# A nanobody against cysteinyl-tRNA synthetase

The target is a protein from Planctomycetia annotated as cysteinyl-tRNA synthetase, the enzyme that loads cysteine onto its tRNA. The sequence may represent just one domain.

Target sequence: MTTITEGALAFDFPEGWHAAKYDKWIFYLNHFQNVFGGAKGVDILAINPNRHLWLIEVKDYRARPRQKARQLVEEVAIKVRDSLAGLAAARLRATDSDEVKMANRALSCRDMKVVLHLEQPIKPTRLHPIEDVSKLIQKLKQLLRAIDFHPRVTNRSEGNQFGWEVREV

Starting nanobody: QVQLQESGGGLVQAGGSLRLSCAASGSVGSIYLMGWYRQAPGKLRELVAAINSRGITVYADSVKGRFTISRDNAKNTVYLQMNSLKAEDTAVYYCNAVVGTIYDSREYWGQGTQVTVSS

Predicted starting complex, target first:
Amino acid sequence: MTTITEGALAFDFPEGWHAAKYDKWIFYLNHFQNVFGGAKGVDILAINPNRHLWLIEVKDYRARPRQKARQLVEEVAIKVRDSLAGLAAARLRATDSDEVKMANRALSCRDMKVVLHLEQPIKPTRLHPIEDVSKLIQKLKQLLRAIDFHPRVTNRSEGNQFGWEVREV
Amino acid sequence: QVQLQESGGGLVQAGGSLRLSCAASGSVGSIYLMGWYRQAPGKLRELVAAINSRGITVYADSVKGRFTISRDNAKNTVYLQMNSLKAEDTAVYYCNAVVGTIYDSREYWGQGTQVTVSS
């Protein structure tokens, strides 16, 4: 079992999965975080036993004001595209051999899946309402059509839909 | 559980030096990445320097040539030697560790240590 932590959340991946905090790769930190005018990456890359690449962005708005729905969706889409560019670059240019290996595995996957893990505000207000997940999914589909035709938005309450468990830490 | 303990912060005159240390304890195992971030009042937290398990380093442009990161794998400790300090280096410095491997990564943060550079 592989565990990736992100903020107050832990993502538990079963045996046979490979998962990494992409935005903590030394290659990403050296070349993508600041050099491309703030190029971004998703929080978690995961590869399941069927060689599906999961690009996972985590947004936990239970304690923070959240962006407007359009800004959120655009940010996720940019992070997904920048992560794919970063993987292509890392395969060829990363100096850490484990990053090269993970980039090669990711780019050799059979399919790509995009997940926004979204924890919405505990106390929503008129200025910070609960977002309509179906609308977020439709906007993500429009922006990510070439990458994942069926992007998903999920949370802890929806249980294990994709093969991993999420818990608070 | 992993805990990160920073030390070595304080008040120093511009042009001076400080050495920060951060020791990881608990159920540590292997550590893929250790590093330092800083946050000045009213600013976003920014990466200062990081070093991975293979000794590959990264530095923010603002500190290159003045700061040196190193780690002692036997002690699970990372050090930041800060030379030629400037007023703009004043911030709370946070230790960060990514425990595990690239394939099994858990992130931890220290509580922070204040560095103040007086003119």
């Amino acid at each position: 079992m592989t565990t990736i932590t992100e903020g107050a959340l832990a993502f538990d991946f079963p045996e046979g999965w490979h998962a990494a905090k992409y935005d903590k790769w030394i290659f990403y930190l050296n070349h993508f975080q600041n050099v491309f005018g703030g190029a971004k990456g998703v929080d978690i890359l995961a590869i399941n036993p069927n060689r599906h690449l999961w690009l996972i962005e985590v947004k936990d708005y239970r304690a923070r004001p959240r962006q407007k729905a359009r800004q959120l969706v655009e940010e996720v889409a940019i992070k997904v595209r920048d992560s794919l560019a970063g993987l292509a670059a890392a395969r060829l240019r990363a100096t850490d051999s484990d990053e090269v290996k993970m980039a090669n595995r990711a780019l050799s996957c059979r399919d790509m899946k995009v997940v926004l893990h979204l924890e919405q505000p505990i106390k929503p207000t008129r200025l910070h309402p609960i977002e309509d997940v179906s609308k977020l999914i439709q906007k993500l589909k429009q922006l990510l059509r070439a990458i994942d035709f069926h992007p998903r938005v999920t949370n802890r309450s929806e249980g294990n839909q994709f093969g991993w468990e999420v818990r608070e830490v | 559980q992993v805990q990160l303990q920073e030390s070595g912060g304080g008040l120093v005159q511009a042009g001076g030096s400080l050495r920060l240390s951060c020791a990881a304890s608990g159920s540590v195992g292997s550590i893929y990445l250790m590093g330092w971030y800083r946050q000045a009042p009213g600013k976003l937290r920014e990466l200062v320097a990081a070093i991975n398990s293979r000794g590959i380093t990264v530095y923010a442009d603002s500190v290159k040539g003045r700061f040196t990161i190193s780690r002692d794998n036997a002690k699970n400790t990372v050090y930041l030697q800060m030379n030629s300090l400037k007023a703009e280096d004043t911030a709370v410095y946070y230790c960060n560790a990514v425990v595990g491997t690239i394939y099994d990564s858990r992130e931890y943060w220290g509580q922070g240590t204040q560095v103040t550079v007086s003119s």

The site on the target spans the N-terminal strand (Thr2 to Thr5), a strand from His18 to Lys21, the loop and helix from Lys24 to Asn34, and an acidic loop and helix beginning at Thr95. Numbering runs sequentially along each chain, without an antibody scheme.

All structures and binding effects here are computed predictions, with no experimental measurements behind them. Each design mutates the template, meaning the best binder so far.

## Y32F/N52Q

Y32F/N52Q is predicted to weaken affinity for the target. In CDR1, Phe32 lacks the hydroxyl that bonded to target Glu99. In CDR2, Gln52 keeps the hydrogen bond to target Asp96 and reaches Ile26, but the binder's nearby Arg54 and Ile56 lose contacts. Either mutation could be responsible.

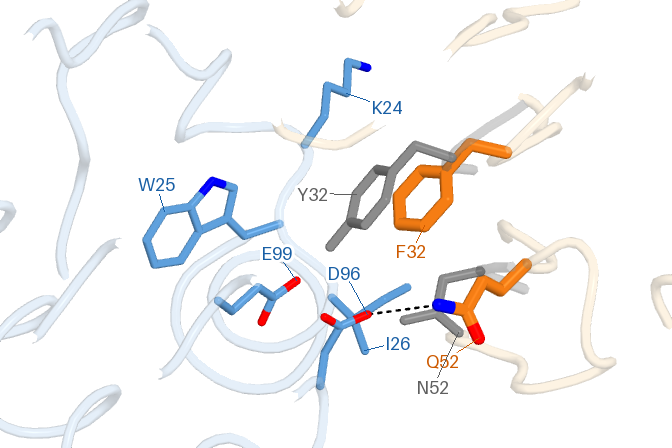
Y32F/N52Q near target Lys24, Ile26, Asp96 and Glu99, with old side chains gray, new ones orange and target residues blue. The close-ups each come from a single predicted structure, whose polar contacts are dashed; only those that persist from model to model count as bonds in the text.

## Y32I/V58T/N96W

With Y32I/V58T/N96W, the modelled binder may well bind far less avidly. No reliable complex emerges, so only the old contacts offer clues. Binder Tyr32 and Asn96 bonded to target Glu99 and Lys24, while CDR2's Val58 rested on target Ile26, Leu29 and Asn30. Tryptophan may be too bulky at 96, but that is conjecture.

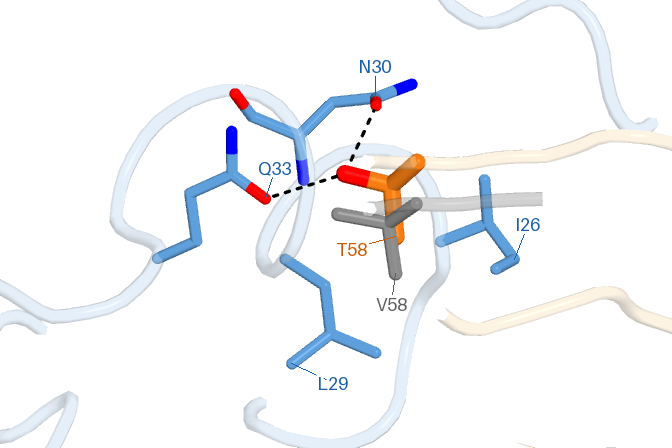
V58T beside target Ile26, Leu29, Asn30 and Gln33.

## V58Y/I102F/D104S

Predicted binding strength for V58Y/I102F/D104S is higher than for the template. In CDR3, Phe102 retains isoleucine's contacts with target Trp25, Asp98 and Glu99 and adds Ala20 and Met102, suggesting that the ring fills this partly hydrophobic patch better. Binder Ser104 preserves the hydrogen bond to the target's Thr3 backbone without a charge. Binder Tyr58 leaves target Ile26 but bonds to Gln33. The three share the credit and enter the template together.

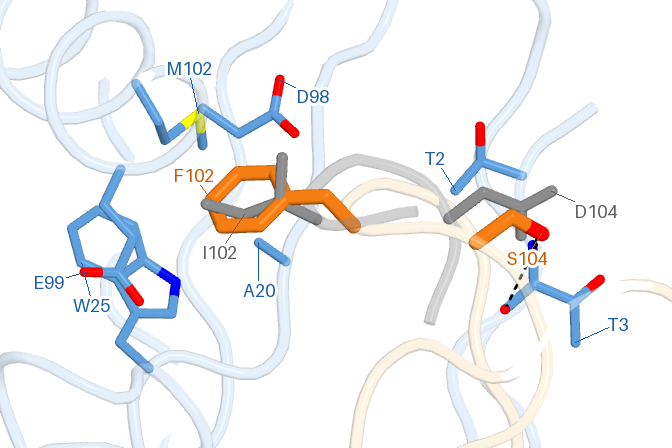
I102F and D104S with target Thr3, Ala20, Trp25 and Met102.

## Y32F/N96L/Y103K

With Y32F/N96L/Y103K, the binder appears to bind much less tightly in the model. Its Leu96 makes firmer contact with target Lys24 than asparagine did, but Phe32 again forfeits the bond to target Glu99. In CDR3, Tyr103 lay against target His18, which the flexible Lys103 only grazes. The template stays.

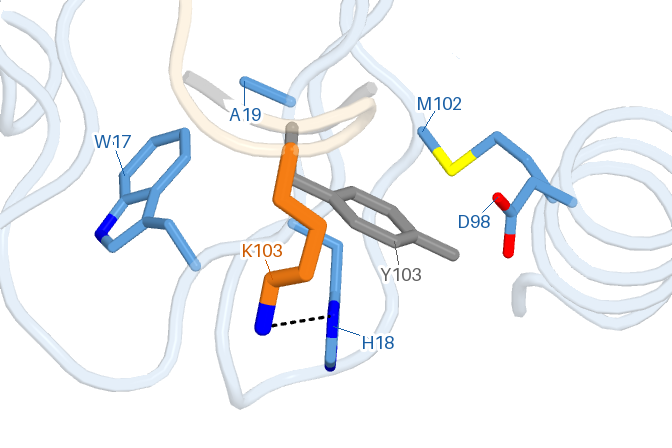
Y103K near target His18, Ala19 and Met102.

## Y32Q/Y58R/R106I

The Y32Q/Y58R/R106I variant is expected to bind less strongly than the template. Binder Gln32 finds no lasting partner. Arg58 trades the bond to target Gln33 for one to the Ile26 backbone, and its neighbour Thr57 loses a bond to target Asn30. Binder Ile106 stays on target Thr5 and removes a positive charge near target Arg167, but any benefit seems outweighed.

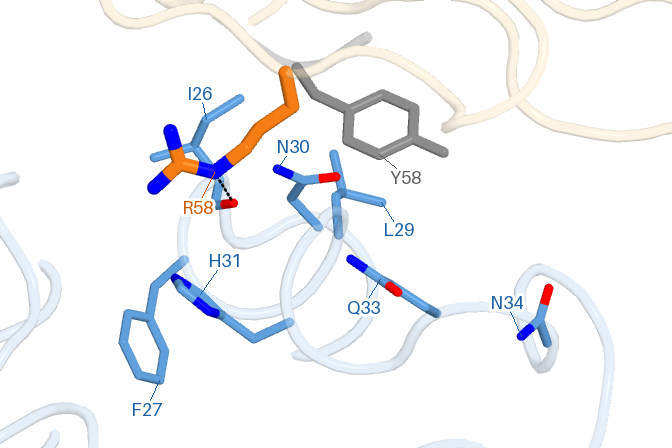
Y58R among target Ile26, Leu29, Asn30 and Gln33.

## F102H/S104R

Against the template, F102H/S104R likely loses heavily on predicted binding. The smaller, more polar His102 touches only target Asp98, abandoning the hydrophobic residues that phenylalanine reached. Binder Arg104 leans on target Thr3 without serine's hydrogen bond, and binder Glu107 loses its backbone bond to target Thr5. CDR3 thus seems loosened on both the patch and the strand.

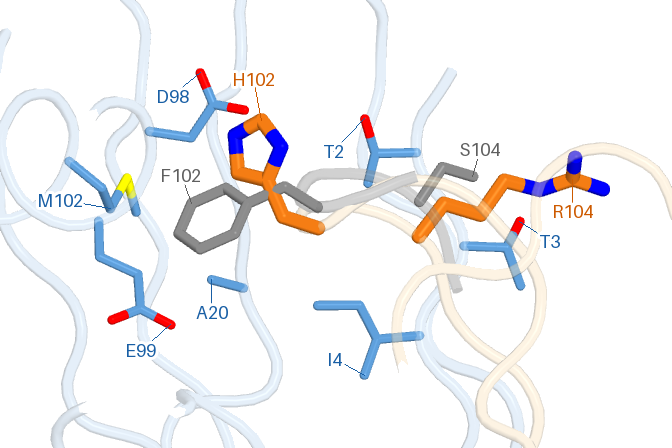
F102H/S104R near target Thr3, Ala20, Asp98 and Met102.

## F102Y/S104P/S105R

F102Y/S104P/S105R sharply weakens computed affinity. CDR3 rearranges: Pro104 moves from target Thr3 to Lys21, Lys24 and Trp25, while Arg105 keeps serine's backbone pairing with target Thr5 but not Thr3. Binder Tyr102 only brushes target Asp98. Proline's constrained backbone could have displaced the ring, so we cannot simply blame the added hydroxyl.

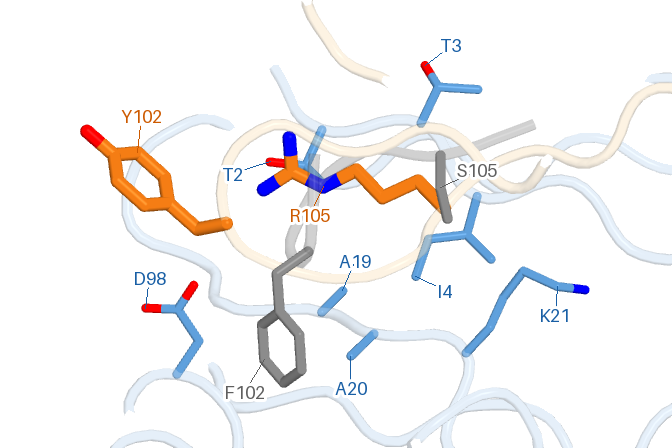
F102Y and S105R with target Thr3, Ala20, Lys21 and Asp98.

## N52M/S104N/E107A

With N52M/S104N/E107A, the binder may well be far less avid, by prediction. Its placement is too uncertain to read new contacts. Binder Met52 cannot reproduce asparagine's hydrogen bond to target Asp96, and Ala107 cannot replace CDR3's salt bridge to target Lys24. Whether Asn104 could still bond to target Thr3 is unknown.

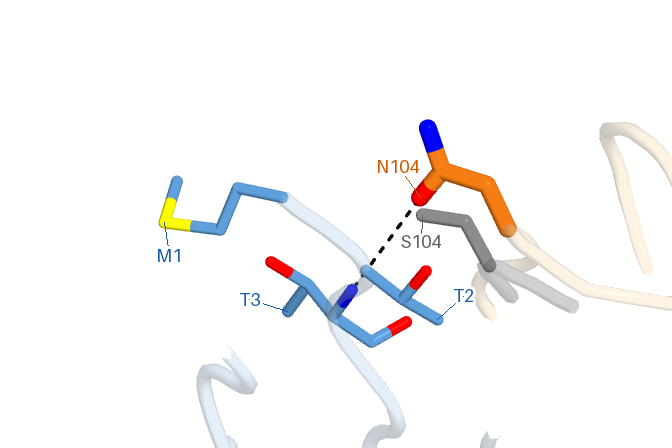
S104N beside target Met1, Thr2 and Thr3.

## Y32R/Y103F

Modelled binding strength for Y32R/Y103F seems lower than for the template. Binder Phe103 remains on target His18, adds Met102 and makes a backbone bond to Thr2. Binder Arg32, however, holds no steady contact, although its charge might be expected to suit target Glu99. The contacts point toward losing Tyr32 as the cost, without isolating it.

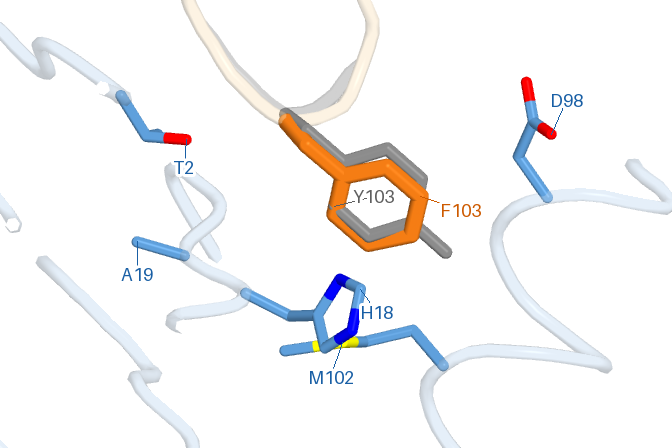
Y103F near target Thr2, His18 and Met102.

## Y32F/F102I/S105R

With Y32F/F102I/S105R, the binder appears far weaker in the prediction. It settles into no convincing position. The mutations remove the hydroxyl that bonded to target Glu99 and the ring that reached target Ala20 and Met102, and put a long side chain where CDR3 pairs with the target strand. Their effects cannot be separated.

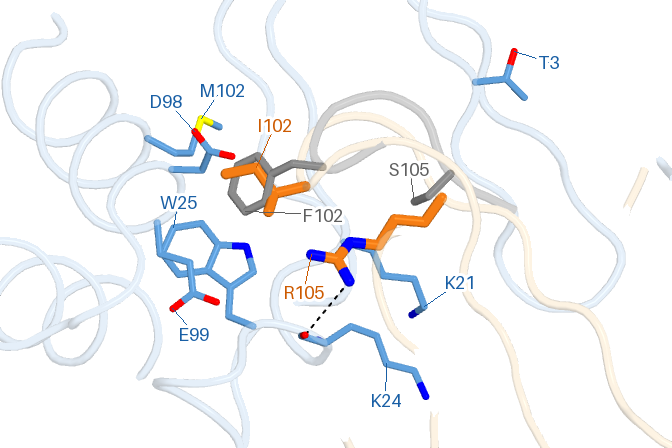
F102I and S105R with target Thr3, Lys21, Trp25 and Met102.

## N96S/F102V/Y103D

It seems from the model that N96S/F102V/Y103D binds much less strongly than the template. Binder Ser96 gives up an already faint contact with target Lys24, and the small Val102 reaches only target Trp25 and Asp98. Binder Asp103 leaves target His18 and forms a salt bridge with target Arg105. That apparently cannot make up for the losses, which include binder Ser105's backbone pairing with target Thr3 and Thr5.

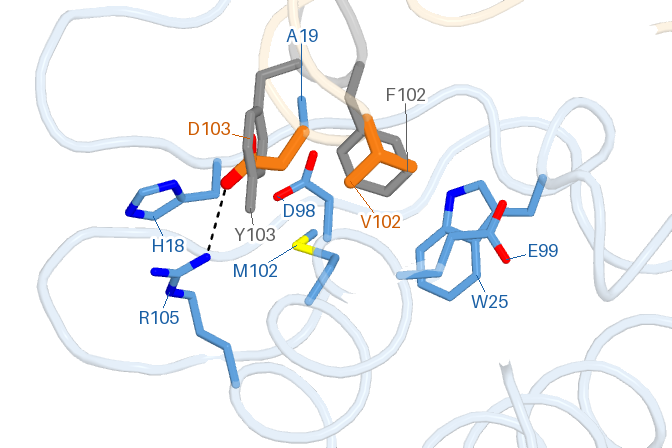
F102V/Y103D near target His18, Trp25, Asp98 and Arg105.

## T57V/Y58R/F102I

Against the template, T57V/Y58R/F102I is predicted to lose by a wide margin. Binder Val57 keeps its bond to target Asn30, which uses the binder's backbone. Arg58 swaps the bond to target Gln33 for one to the Leu29 backbone. Binder Ile102 returns to its original contacts, giving up target Ala20 and Met102, which further supports a role for the ring.

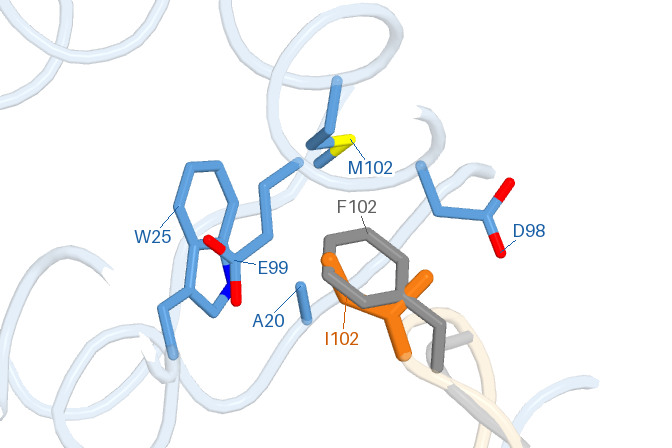
F102I with target Ala20, Trp25, Asp98, Glu99 and Met102.

## R54K/R106Y

R54K/R106Y improves predicted affinity for the target. In CDR2, Lys54 reproduces arginine's salt bridges to target Asp96 and Asp98 and its hydrogen bond to Ser97. In CDR3, Tyr106 covers target Thr3 as well as Thr5 and removes the like charge near target Arg167. Binder Asn96 also regains its bond to target Lys24. Tyr106 offers the more obvious explanation, though neither mutation is tested alone, and both join the template.

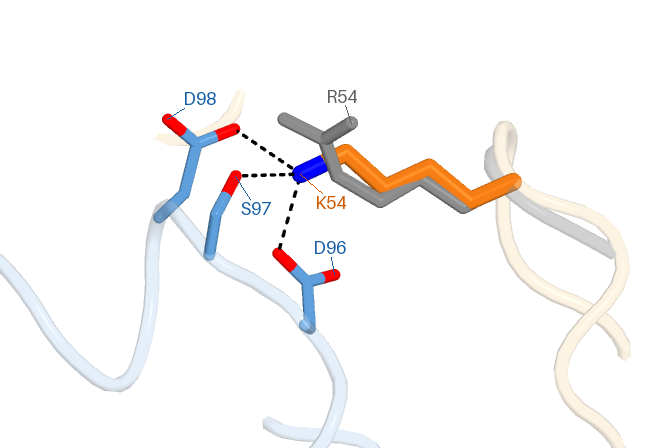
R54K beside target Asp96, Ser97 and Asp98.

## A50M/K54H/F102L

With A50M/K54H/F102L, the binder is expected to bind far less avidly. CDR2's Met50 firms up a marginal contact with target Leu29. However, the largely neutral His54 replaces the salt bridges with a hydrogen bond to target Asp96. Binder Leu102 misses target Ala20 and Met102, and Ser104 loses its bond to target Thr3. Lost charge and poorer packing probably both contribute.

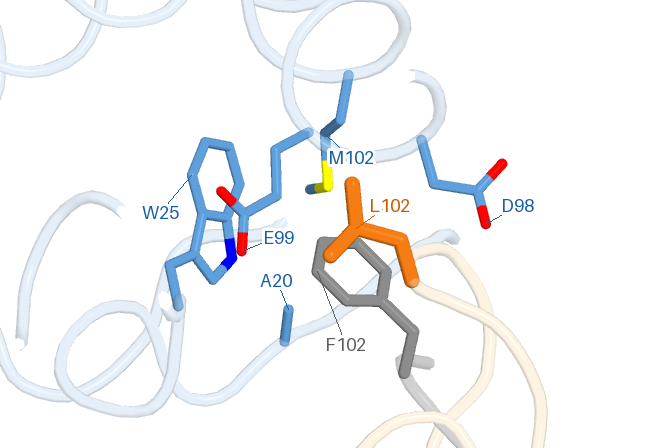
F102L with target Ala20, Trp25, Asp98, Glu99 and Met102.

## L33Y/S104G/E107K

Computed binding strength for L33Y/S104G/E107K seems far below the template's. No dependable binding mode is found. Binder Glu107 paired with target Lys21 and Lys24, so lysine there would presumably be repelled. Binder Tyr33 also adds bulk where leucine met target Lys24, and Gly104 removes the hydroxyl available to target Thr3.

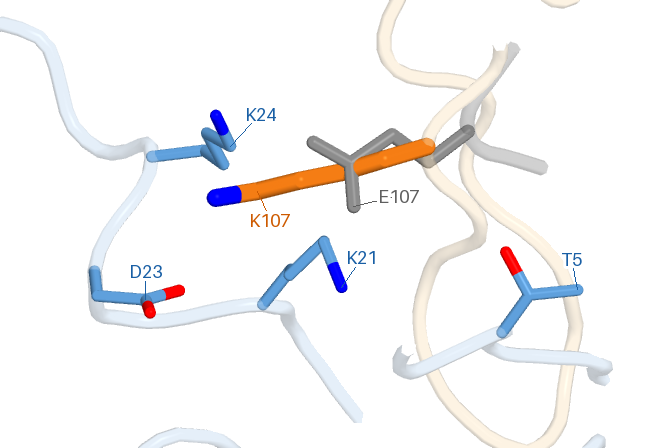
E107K, with the variant laid onto the earlier design's pose, near target Thr5, Lys21 and Lys24.

## Y58V/V98L/S105N

With Y58V/V98L/S105N, the modelled binder appears to bind more tightly. CDR3's longer Leu98 reaches target Lys21 as well as Lys24, plausibly along their aliphatic stems. Binder Asn105 preserves the backbone pairing with target Thr3 and Thr5. The restored Val58 stays on target Leu29 and Asn30, so tyrosine's bond to Gln33 looks dispensable. Elsewhere, binder Tyr106 bonds to target Arg167, and binder Tyr32 switches from target Glu99 to Asp96. All three mutations are carried forward, with their individual contributions unresolved.

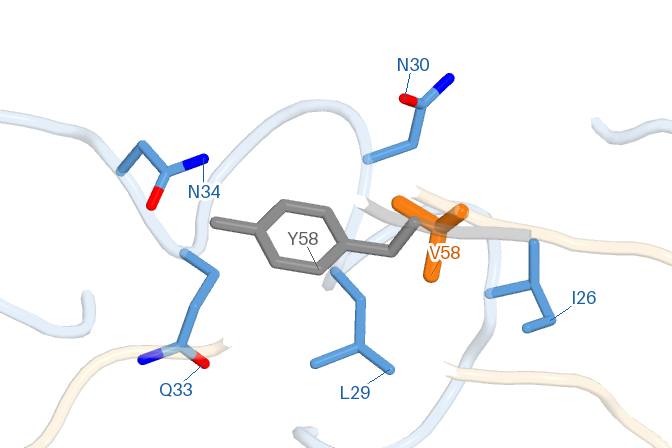
Y58V among target Ile26, Leu29, Asn30 and Gln33.

## F102E/Y103K/E107M

The F102E/Y103K/E107M variant is predicted to bind much less strongly than the template. Binder Glu102 makes no stable contact, perhaps repelled by target Asp98 and Glu99. Binder Lys103 leaves target His18 and Arg105 for the N-terminus and a salt bridge with target Glu15. Binder Met107 keeps the backbone bond to target Thr5 and still touches Lys21 and Lys24, but cannot pair with their charges.

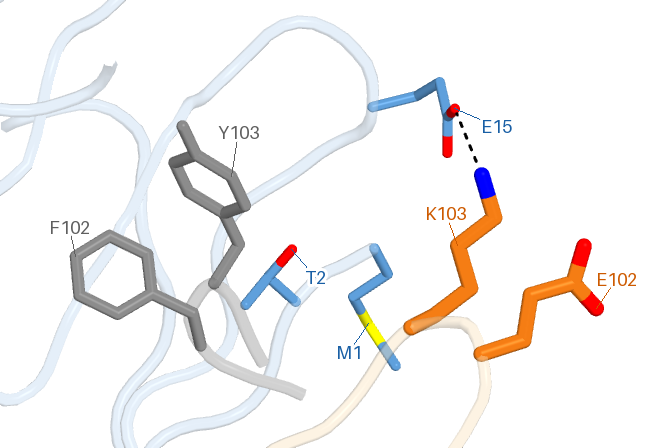
F102E and Y103K, with the old binder laid onto the new pose, near target Met1, Thr2 and Glu15.

## What the target asks of a binder

The best design overall comes from the Y58V/V98L/S105N step and differs from the start by R54K/V98L/I102F/D104S/S105N/R106Y. It is predicted to bind far better, with a confidently modelled interface.

Its sequence: QVQLQESGGGLVQAGGSLRLSCAASGSVGSIYLMGWYRQAPGKLRELVAAINSKGITVYADSVKGRFTISRDNAKNTVYLQMNSLKAEDTAVYYCNALVGTFYSNYEYWGQGTQVTVSS

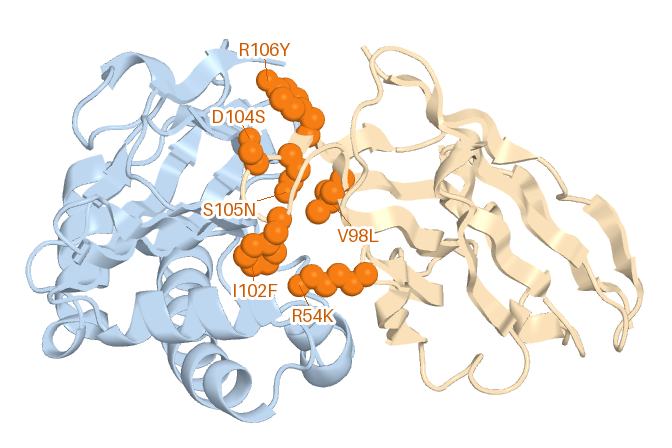
The whole final complex, with the target pale blue, the binder pale orange and side chains that differ from the start as orange spheres.

Since mutations always come in groups, preferences at single positions remain inferences. The predictions most consistently favor phenylalanine at binder position 102, spanning target Ala20, Trp25 and Met102. Every design that replaces it, whether with an aliphatic, polar or acidic residue, fares far worse.

They also favor a CDR3 that lies along the target's N-terminal strand, with a small hydrogen-bonding Ser104, backbone pairing through serine or asparagine at 105, and Tyr106 in place of a positive charge near target Arg167. Binder Tyr103 suits target His18. Target Lys21 and Lys24 are well served by the binder's acidic Glu107 and hydrophobic Leu98, with Leu33, Tyr37 and Asn96 also meeting Lys24.

The acidic patch at target Asp96 and Asp98 favors lysine or arginine at binder 54, supported by hydrogen bonds to Asp96 from binder Tyr32 and Asn52. Valine suffices at binder 58, against target Leu29.

The predictions argue against replacing Tyr32 or Phe102, removing the charges at 54 or 107, or disturbing the strand pairing, even in exchange for a new salt bridge.